# Recognition of YtrA by a nanobody

The target is the HTH-type transcriptional repressor YtrA from Bacillota.

Target sequence: MQLKDQIKCAIATGRLRPGEQLPTVRQLAVELRINPNTVSRVYSELEREGLLATRQGKGSFVQEKNVVSPALPVLEKLIDDLLVRALELGFSIDQVMDILQKKVKEAEPIGPEKGKRE

Starting nanobody (VHH), numbered sequentially: QVKLEESGGGLVQAGGSLRLSCAASGRTSGLSGMGWFRQTPGKERELVAAISRFGIFTHYADSVKGRFTISRDNAKSTVYLQMNSLKPEDTAVYYCAADDSETGRTYWGPGTQVTVSS

All structures here are predicted, and each mutation's effect comes from comparing computed interfaces rather than from measurement.

## Positions 57 and 106

One would expect the Phe57→Leu variant to bind the target far more weakly than its parent, the best design so far. In CDR2, the binder's Phe57 rests on a hydrophobic patch formed by the target's Leu3, Ile7, Leu16, Pro23, Leu28 and Leu32. Leucine keeps the nonpolar character but is smaller, and may cover the patch less well in this parent. The variant cannot be placed reliably on the target, so that remains a conjecture. The starting design stays the parent.

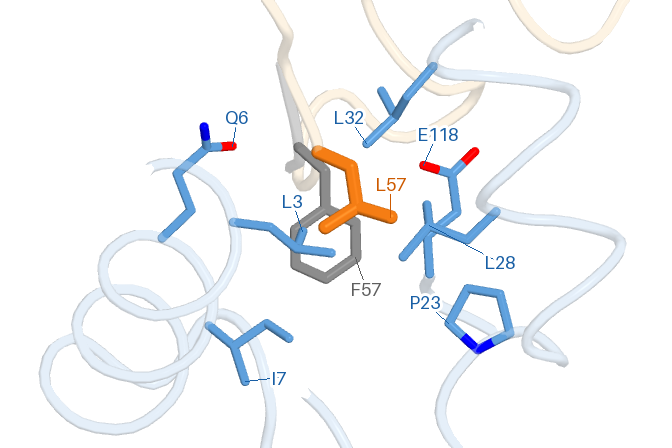
Phe57→Leu overlaid on the parent's pose, with the old side chain gray, the new one orange, and target residues including Leu3, Ile7, Leu28 and Leu32 blue. Dashes in these pictures mark polar contacts in a single prediction; the discussion ignores those that don't recur across predictions.

Predicted binding after Thr106→Glu is better than that of the parent. The CDR3 threonine only grazes the target's Arg33, whereas glutamate forms a salt bridge with it. The binder's Asp99 already pairs with this arginine in the parent, and its broad, positively charged guanidinium group can serve more than one partner. The new charge pair probably outweighs a contact lost elsewhere, between the binder's Phe54 and the target's Arg117. Glu106 is carried forward.

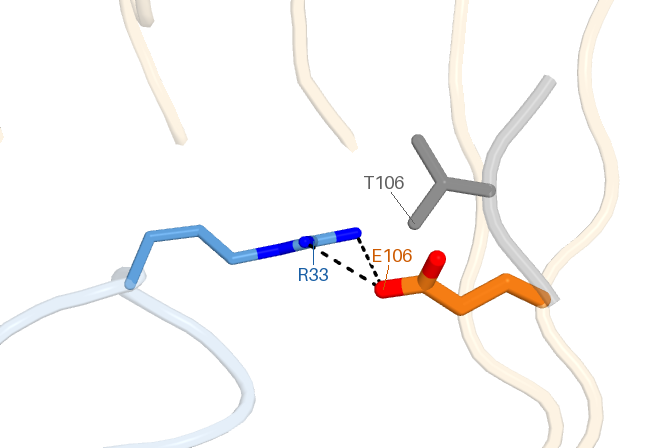
Thr106→Glu beside the target's Arg33.

## CDR2 along Glu31, Leu32 and Gln6

If the binder is given Arg53→Phe, it is predicted to bind the target far worse. Arg53 in CDR2 hydrogen-bonds to the target's Glu31 through a backbone interaction, while the variant has no dependable binding geometry. Such a bond need not depend on the side chain, so the contact alone does not explain the loss. Perhaps a positive, flexible residue suits this acidic neighbor better than a nonpolar ring does. The parent is retained.

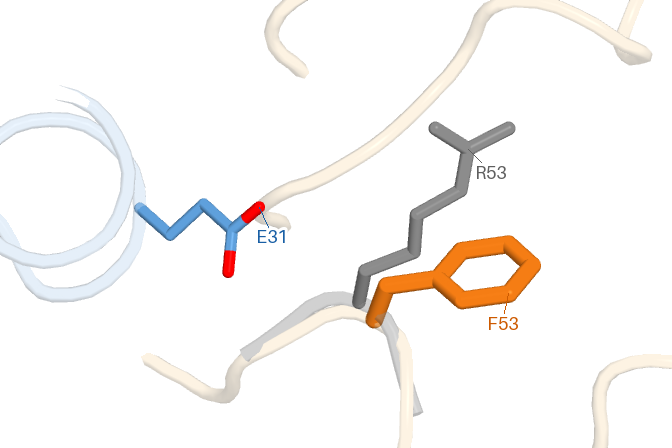
Arg53→Phe overlaid on the parent's pose, near the target's Glu31.

The Ser52→Tyr variant would be expected to bind much more weakly than the parent. Ser52, also in CDR2, lightly brushes the target's Leu28, Glu31 and Leu32. Light contact need not mean spare room: a tyrosine ring so close to three residues could push the loop away from their helix. No trustworthy complex emerges to confirm this, and serine stays.

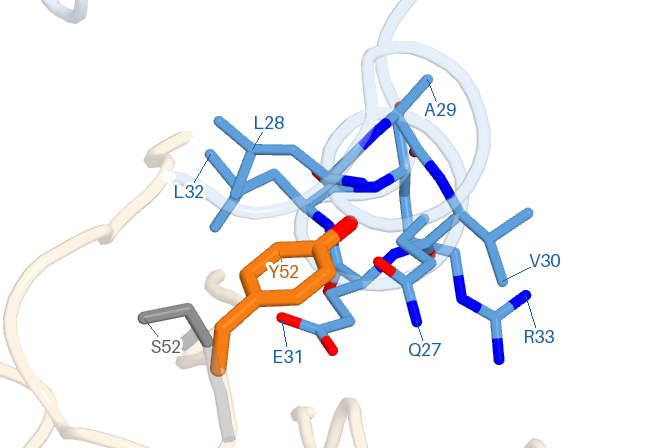
Ser52→Tyr overlaid on the parent's pose, against target residues Gln27 to Arg33.

Binding after Thr58→Glu + Glu106→Val is computed to be far worse than the parent's. Thr58 in CDR2 makes a backbone hydrogen bond to the target's Gln6, and Glu106 pairs with the target's Arg33. Valine cannot form that salt bridge, while glutamate at 58 puts a longer, charged side chain beside the backbone bond. The variant's placement is uncertain and either mutation could be responsible. Neither is kept.

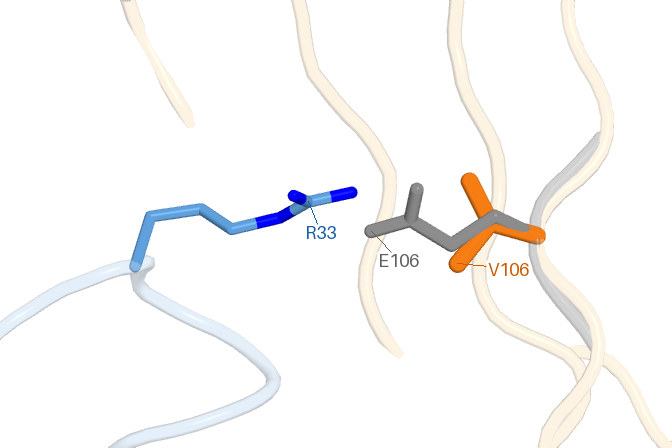
Glu106→Val overlaid on the parent's pose, beside the target's Arg33.

Given Ala50→Leu, the binder will likely bind far worse, according to the prediction. Ala50, at the start of CDR2, sets its methyl group against the target's Leu32. A larger hydrophobic group might seem a natural partner for leucine, yet the variant finds no convincing pose. The space is plausibly already filled, so that extra carbons hold the surfaces apart. Alanine remains.

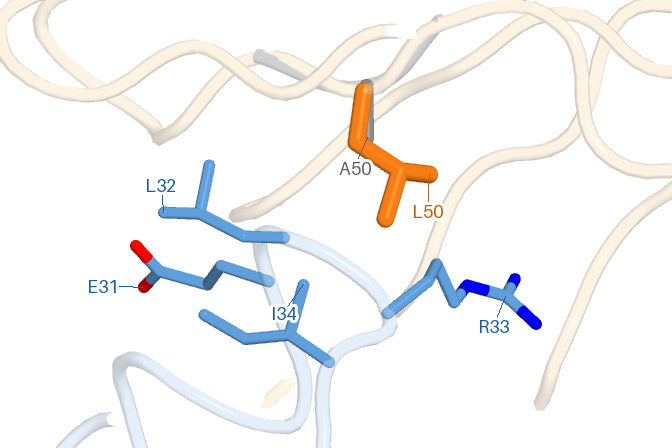
Ala50→Leu overlaid on the parent's pose, near the target's Glu31, Leu32, Arg33 and Ile34.

One would expect Gly33→Ser + Thr58→Lys to weaken binding greatly relative to the parent. The binder's Gly33, in CDR1, just reaches the target's Glu31, and Thr58 holds the backbone bond to the target's Gln6. Serine adds a side chain where there was none and restricts the backbone, while lysine brings length and charge to 58. With two mutations and no reliable structure, the cause cannot be assigned. The parent is unchanged.

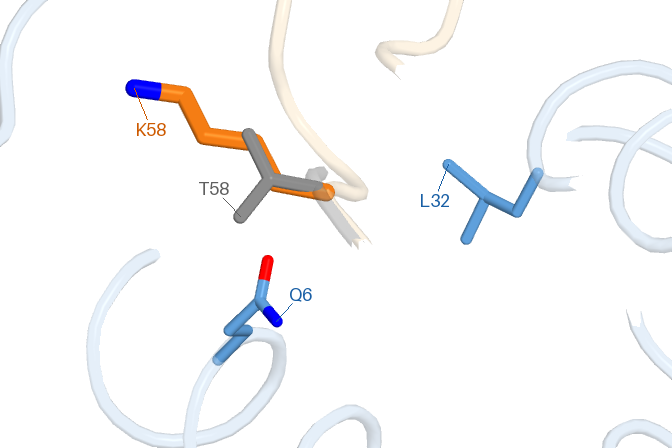
Thr58→Lys overlaid on the parent's pose, near the target's Gln6 and Leu32.

## The surroundings of Arg33 and Arg15

Modelled binding after Asp99→Asn + Glu106→Pro is worse than that of the parent. Both of these CDR3 acids form salt bridges with the target's Arg33. Asn99 still hydrogen-bonds to the arginine and also lies against the target's Val30, but Pro106 makes no lasting contact. Leaving Arg33 with a neutral partner in place of two charged ones is a reasonable explanation, although proline may also reshape the loop. Both acids stay.

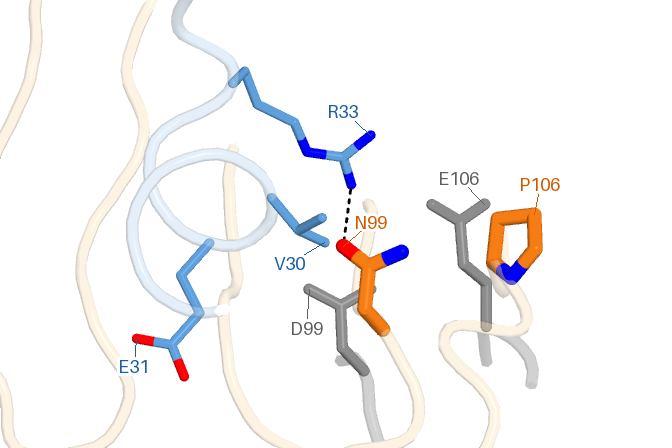
Asp99→Asn + Glu106→Pro near the target's Val30, Glu31 and Arg33.

If the binder receives Ile56→Phe, it is expected to bind the target worse. Isoleucine and phenylalanine at this CDR2 position both lean on the target's Arg15, so the contacts offer no clear reason. The compact, β-branched isoleucine may simply fit the loop and the arginine's aliphatic stem better than a flat ring. Ile56 is retained.

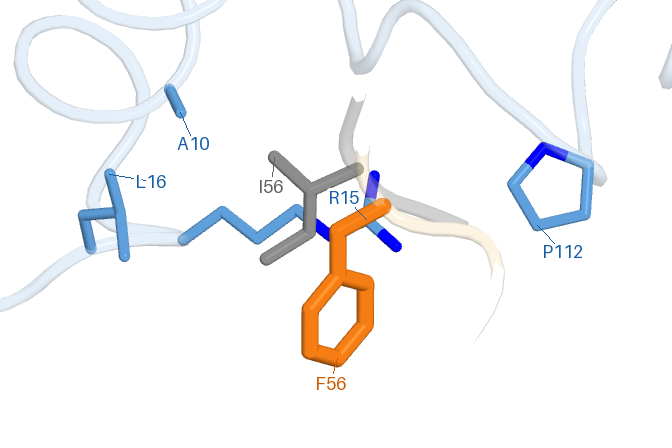
Ile56→Phe near the target's Ala10, Arg15 and Leu16.

One would expect the Phe54→Ser variant to bind more tightly than the parent. Phe54 in CDR2 only skims the target's Arg15, and serine has no persistent contact at all. The gain therefore comes from no visible new interaction. A small polar residue may suit an exposed turn better than a large hydrophobic ring with little to cover. This variant becomes the parent.

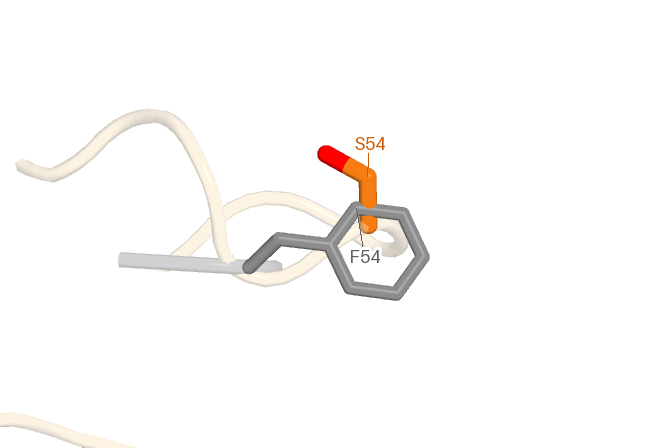
Phe54→Ser, with no target residue near enough to be shown.

Predicted binding after Asp99→Tyr is on par with that of the parent. The CDR3 aspartate's salt bridge to the target's Arg33 gives way to tyrosine packing against the target's Val30. The new nonpolar contact may offset the lost charge pair, or one acid may be enough for Arg33, since Glu106 is still present. With no advantage to the mutation, Asp99 stays.

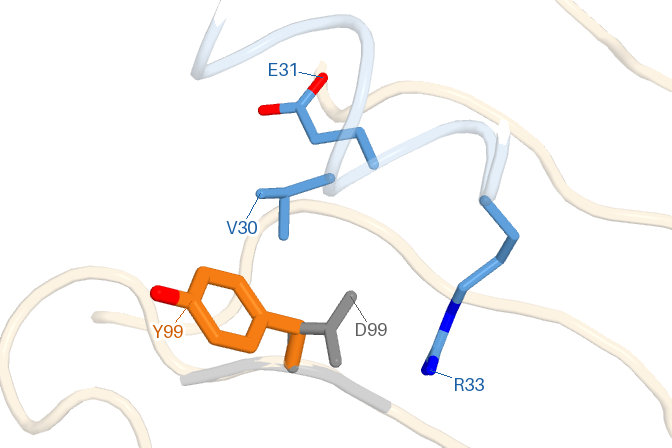
Asp99→Tyr near the target's Val30, Glu31 and Arg33.

## The hydrophobic patch and its polar neighbors

With Ser32→Gly + Phe57→Leu, the binder is predicted to bind the target better than the parent does. In CDR1, the binder's Ser32 presses against the target's Glu31, which glycine only grazes. At 57, leucine keeps the ring's contacts with the target's Leu3, Ile7, Leu28 and Leu32, gives up Leu16 and adds Gln6.

The same leucine was strongly disfavored in the starting design, so its effect appears to depend on its surroundings. Glycine might let the loops settle differently against the helix, but Glu106 and Ser54 have also arrived since then, and no single change can take the credit. Both mutations are carried forward.

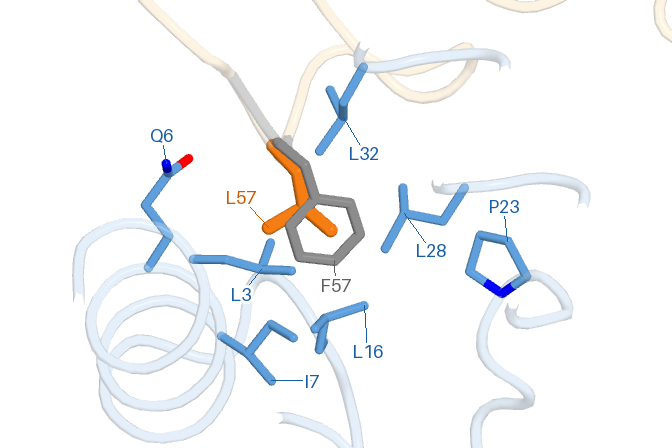
Phe57→Leu among target residues including Leu3, Gln6, Ile7, Leu16, Leu28 and Leu32.

The Thr58→Val + Glu106→Asp variant would be expected to bind more tightly than its parent. Valine has nearly the shape of threonine and preserves the backbone bond to the target's Gln6, though a second hydrogen bond to that residue disappears with the hydroxyl. Aspartate keeps the salt bridge to the target's Arg33 on a side chain one carbon shorter, which might hold the charge pair with less freedom to move. This comparison alone cannot separate the two effects, and both pass to the new parent.

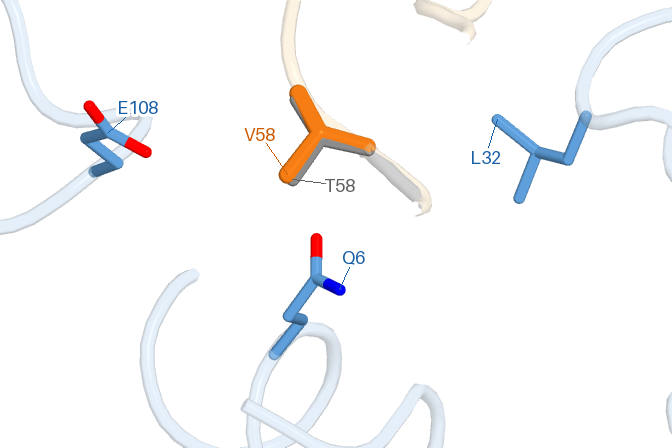
Thr58→Val near the target's Gln6, Leu32 and Glu108.

Computed binding after Val58→Thr + Asp106→Ile is far worse than that of the parent. Threonine restores the second hydrogen bond to the target's Gln6, but isoleucine merely brushes the target's Arg33 where aspartate formed a salt bridge. The binder's Asp99 picks up a salt bridge to the arginine, evidently without making up the difference. Removing the charge at 106 is the more plausible cause, and the parent stands.

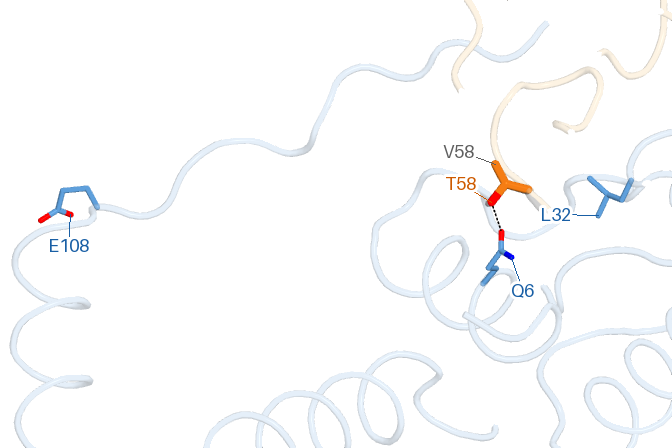
Val58→Thr near the target's Gln6, Leu32 and Glu108.

If the binder is given Ser52→Gly + Leu57→Phe, it is expected to bind far worse. Glycine stays in faint contact with the target's Glu31 and Leu32 but loses serine's touch on Leu28. Phenylalanine keeps all of leucine's partners and regains the target's Leu16, so the contacts hardly account for so large a drop. Glycine could loosen CDR2, or the ring could fit this parent less well. Neither mutation is adopted.

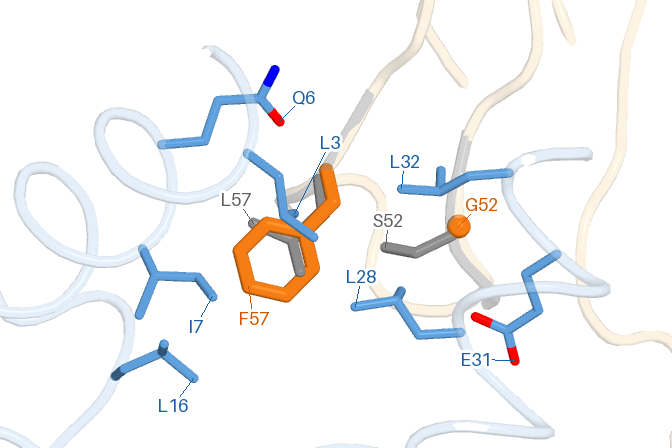
Ser52→Gly + Leu57→Phe against target residues including Leu3, Ile7, Leu16, Leu28, Glu31 and Leu32.

One would expect the Gly33→Asn + Asp106→Trp variant to bind far more weakly than the parent. Asparagine adds bulk where the binder's Gly33 lies just within reach of the target's Glu31. Tryptophan replaces the salt-bridge partner of the target's Arg33 with a large, neutral ring. Such rings can stack on arginine, but no credible complex is obtained here. Either mutation could be the cause, and both are dropped.

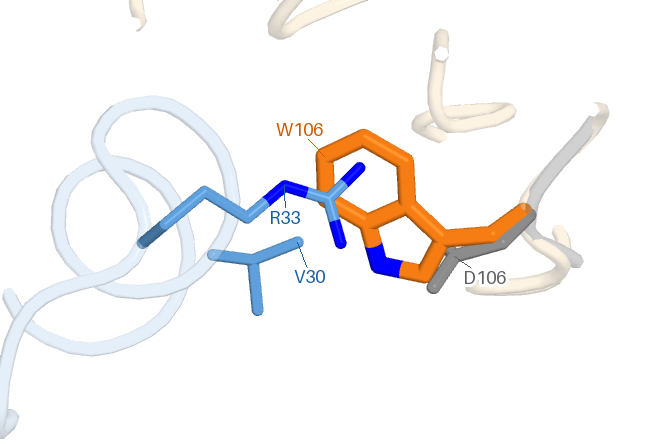
Asp106→Trp overlaid on the parent's pose, near the target's Val30 and Arg33.

Predicted binding after Val58→Thr alone is about the same as the parent's. Both residues make the backbone bond to the target's Gln6, and threonine's additional hydrogen bond brings no evident benefit, perhaps because it only replaces a bond to water. This near equivalence points to position 106 as the source of both the gain with Thr58→Val + Glu106→Asp and the loss with Val58→Thr + Asp106→Ile. Val58 is retained.

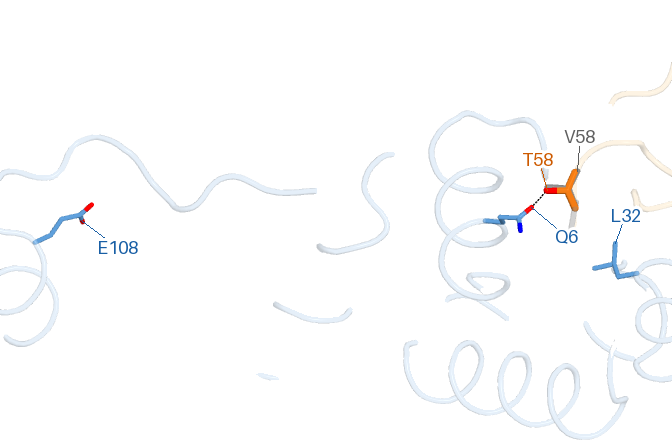
Val58→Thr as a single mutation, near the target's Gln6, Leu32 and Glu108.

## The interface as a whole

The best design carries Ser32→Gly + Phe54→Ser + Phe57→Leu + Thr58→Val + Thr106→Asp. It is predicted to bind far better than the starting nanobody, with a confidently modelled interface.

Final sequence: QVKLEESGGGLVQAGGSLRLSCAASGRTSGLGGMGWFRQTPGKERELVAAISRSGILVHYADSVKGRFTISRDNAKSTVYLQMNSLKPEDTAVYYCAADDSETGRDYWGPGTQVTVSS

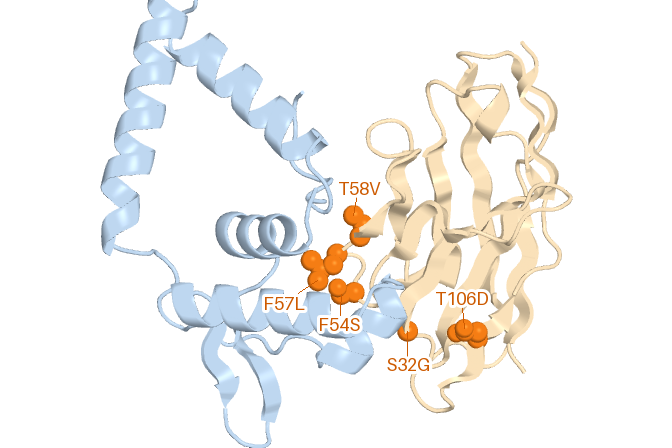
The final complex, with the target pale blue, the binder pale orange and the side chains that differ from the start shown as orange spheres.

The predictions favor an acid at binder position 106 to pair with the target's Arg33, with aspartate apparently ahead of glutamate. Every variant that removes this acid fares worse, though each also carries a second mutation. Framework Phe37 and Leu47 lie against the same arginine. Position 99 is more tolerant, accepting aspartate or tyrosine beside the target's Val30.

The other anchor is a hydrophobic residue at 57 on the target's Leu3, Ile7, Leu28 and Leu32, with leucine favored in a binder that also has Gly32, Ser54 and an acid at 106. Around it, the models favor a small Ala50 against the target's Leu32, Ser52 close to that helix, Arg53 beside Glu31, and Ile56 on Arg15 and Leu16, while His59 rests on Ile34. Valine or threonine at 58 supports the backbone bond to the target's Gln6.

The predictions argue against extra bulk at 50 and 52 and against phenylalanine at 53, 54 or 56. Charged residues at 58, glycine at 52 and any side chain at binder position 33 also call for caution, although these appear only in double mutants.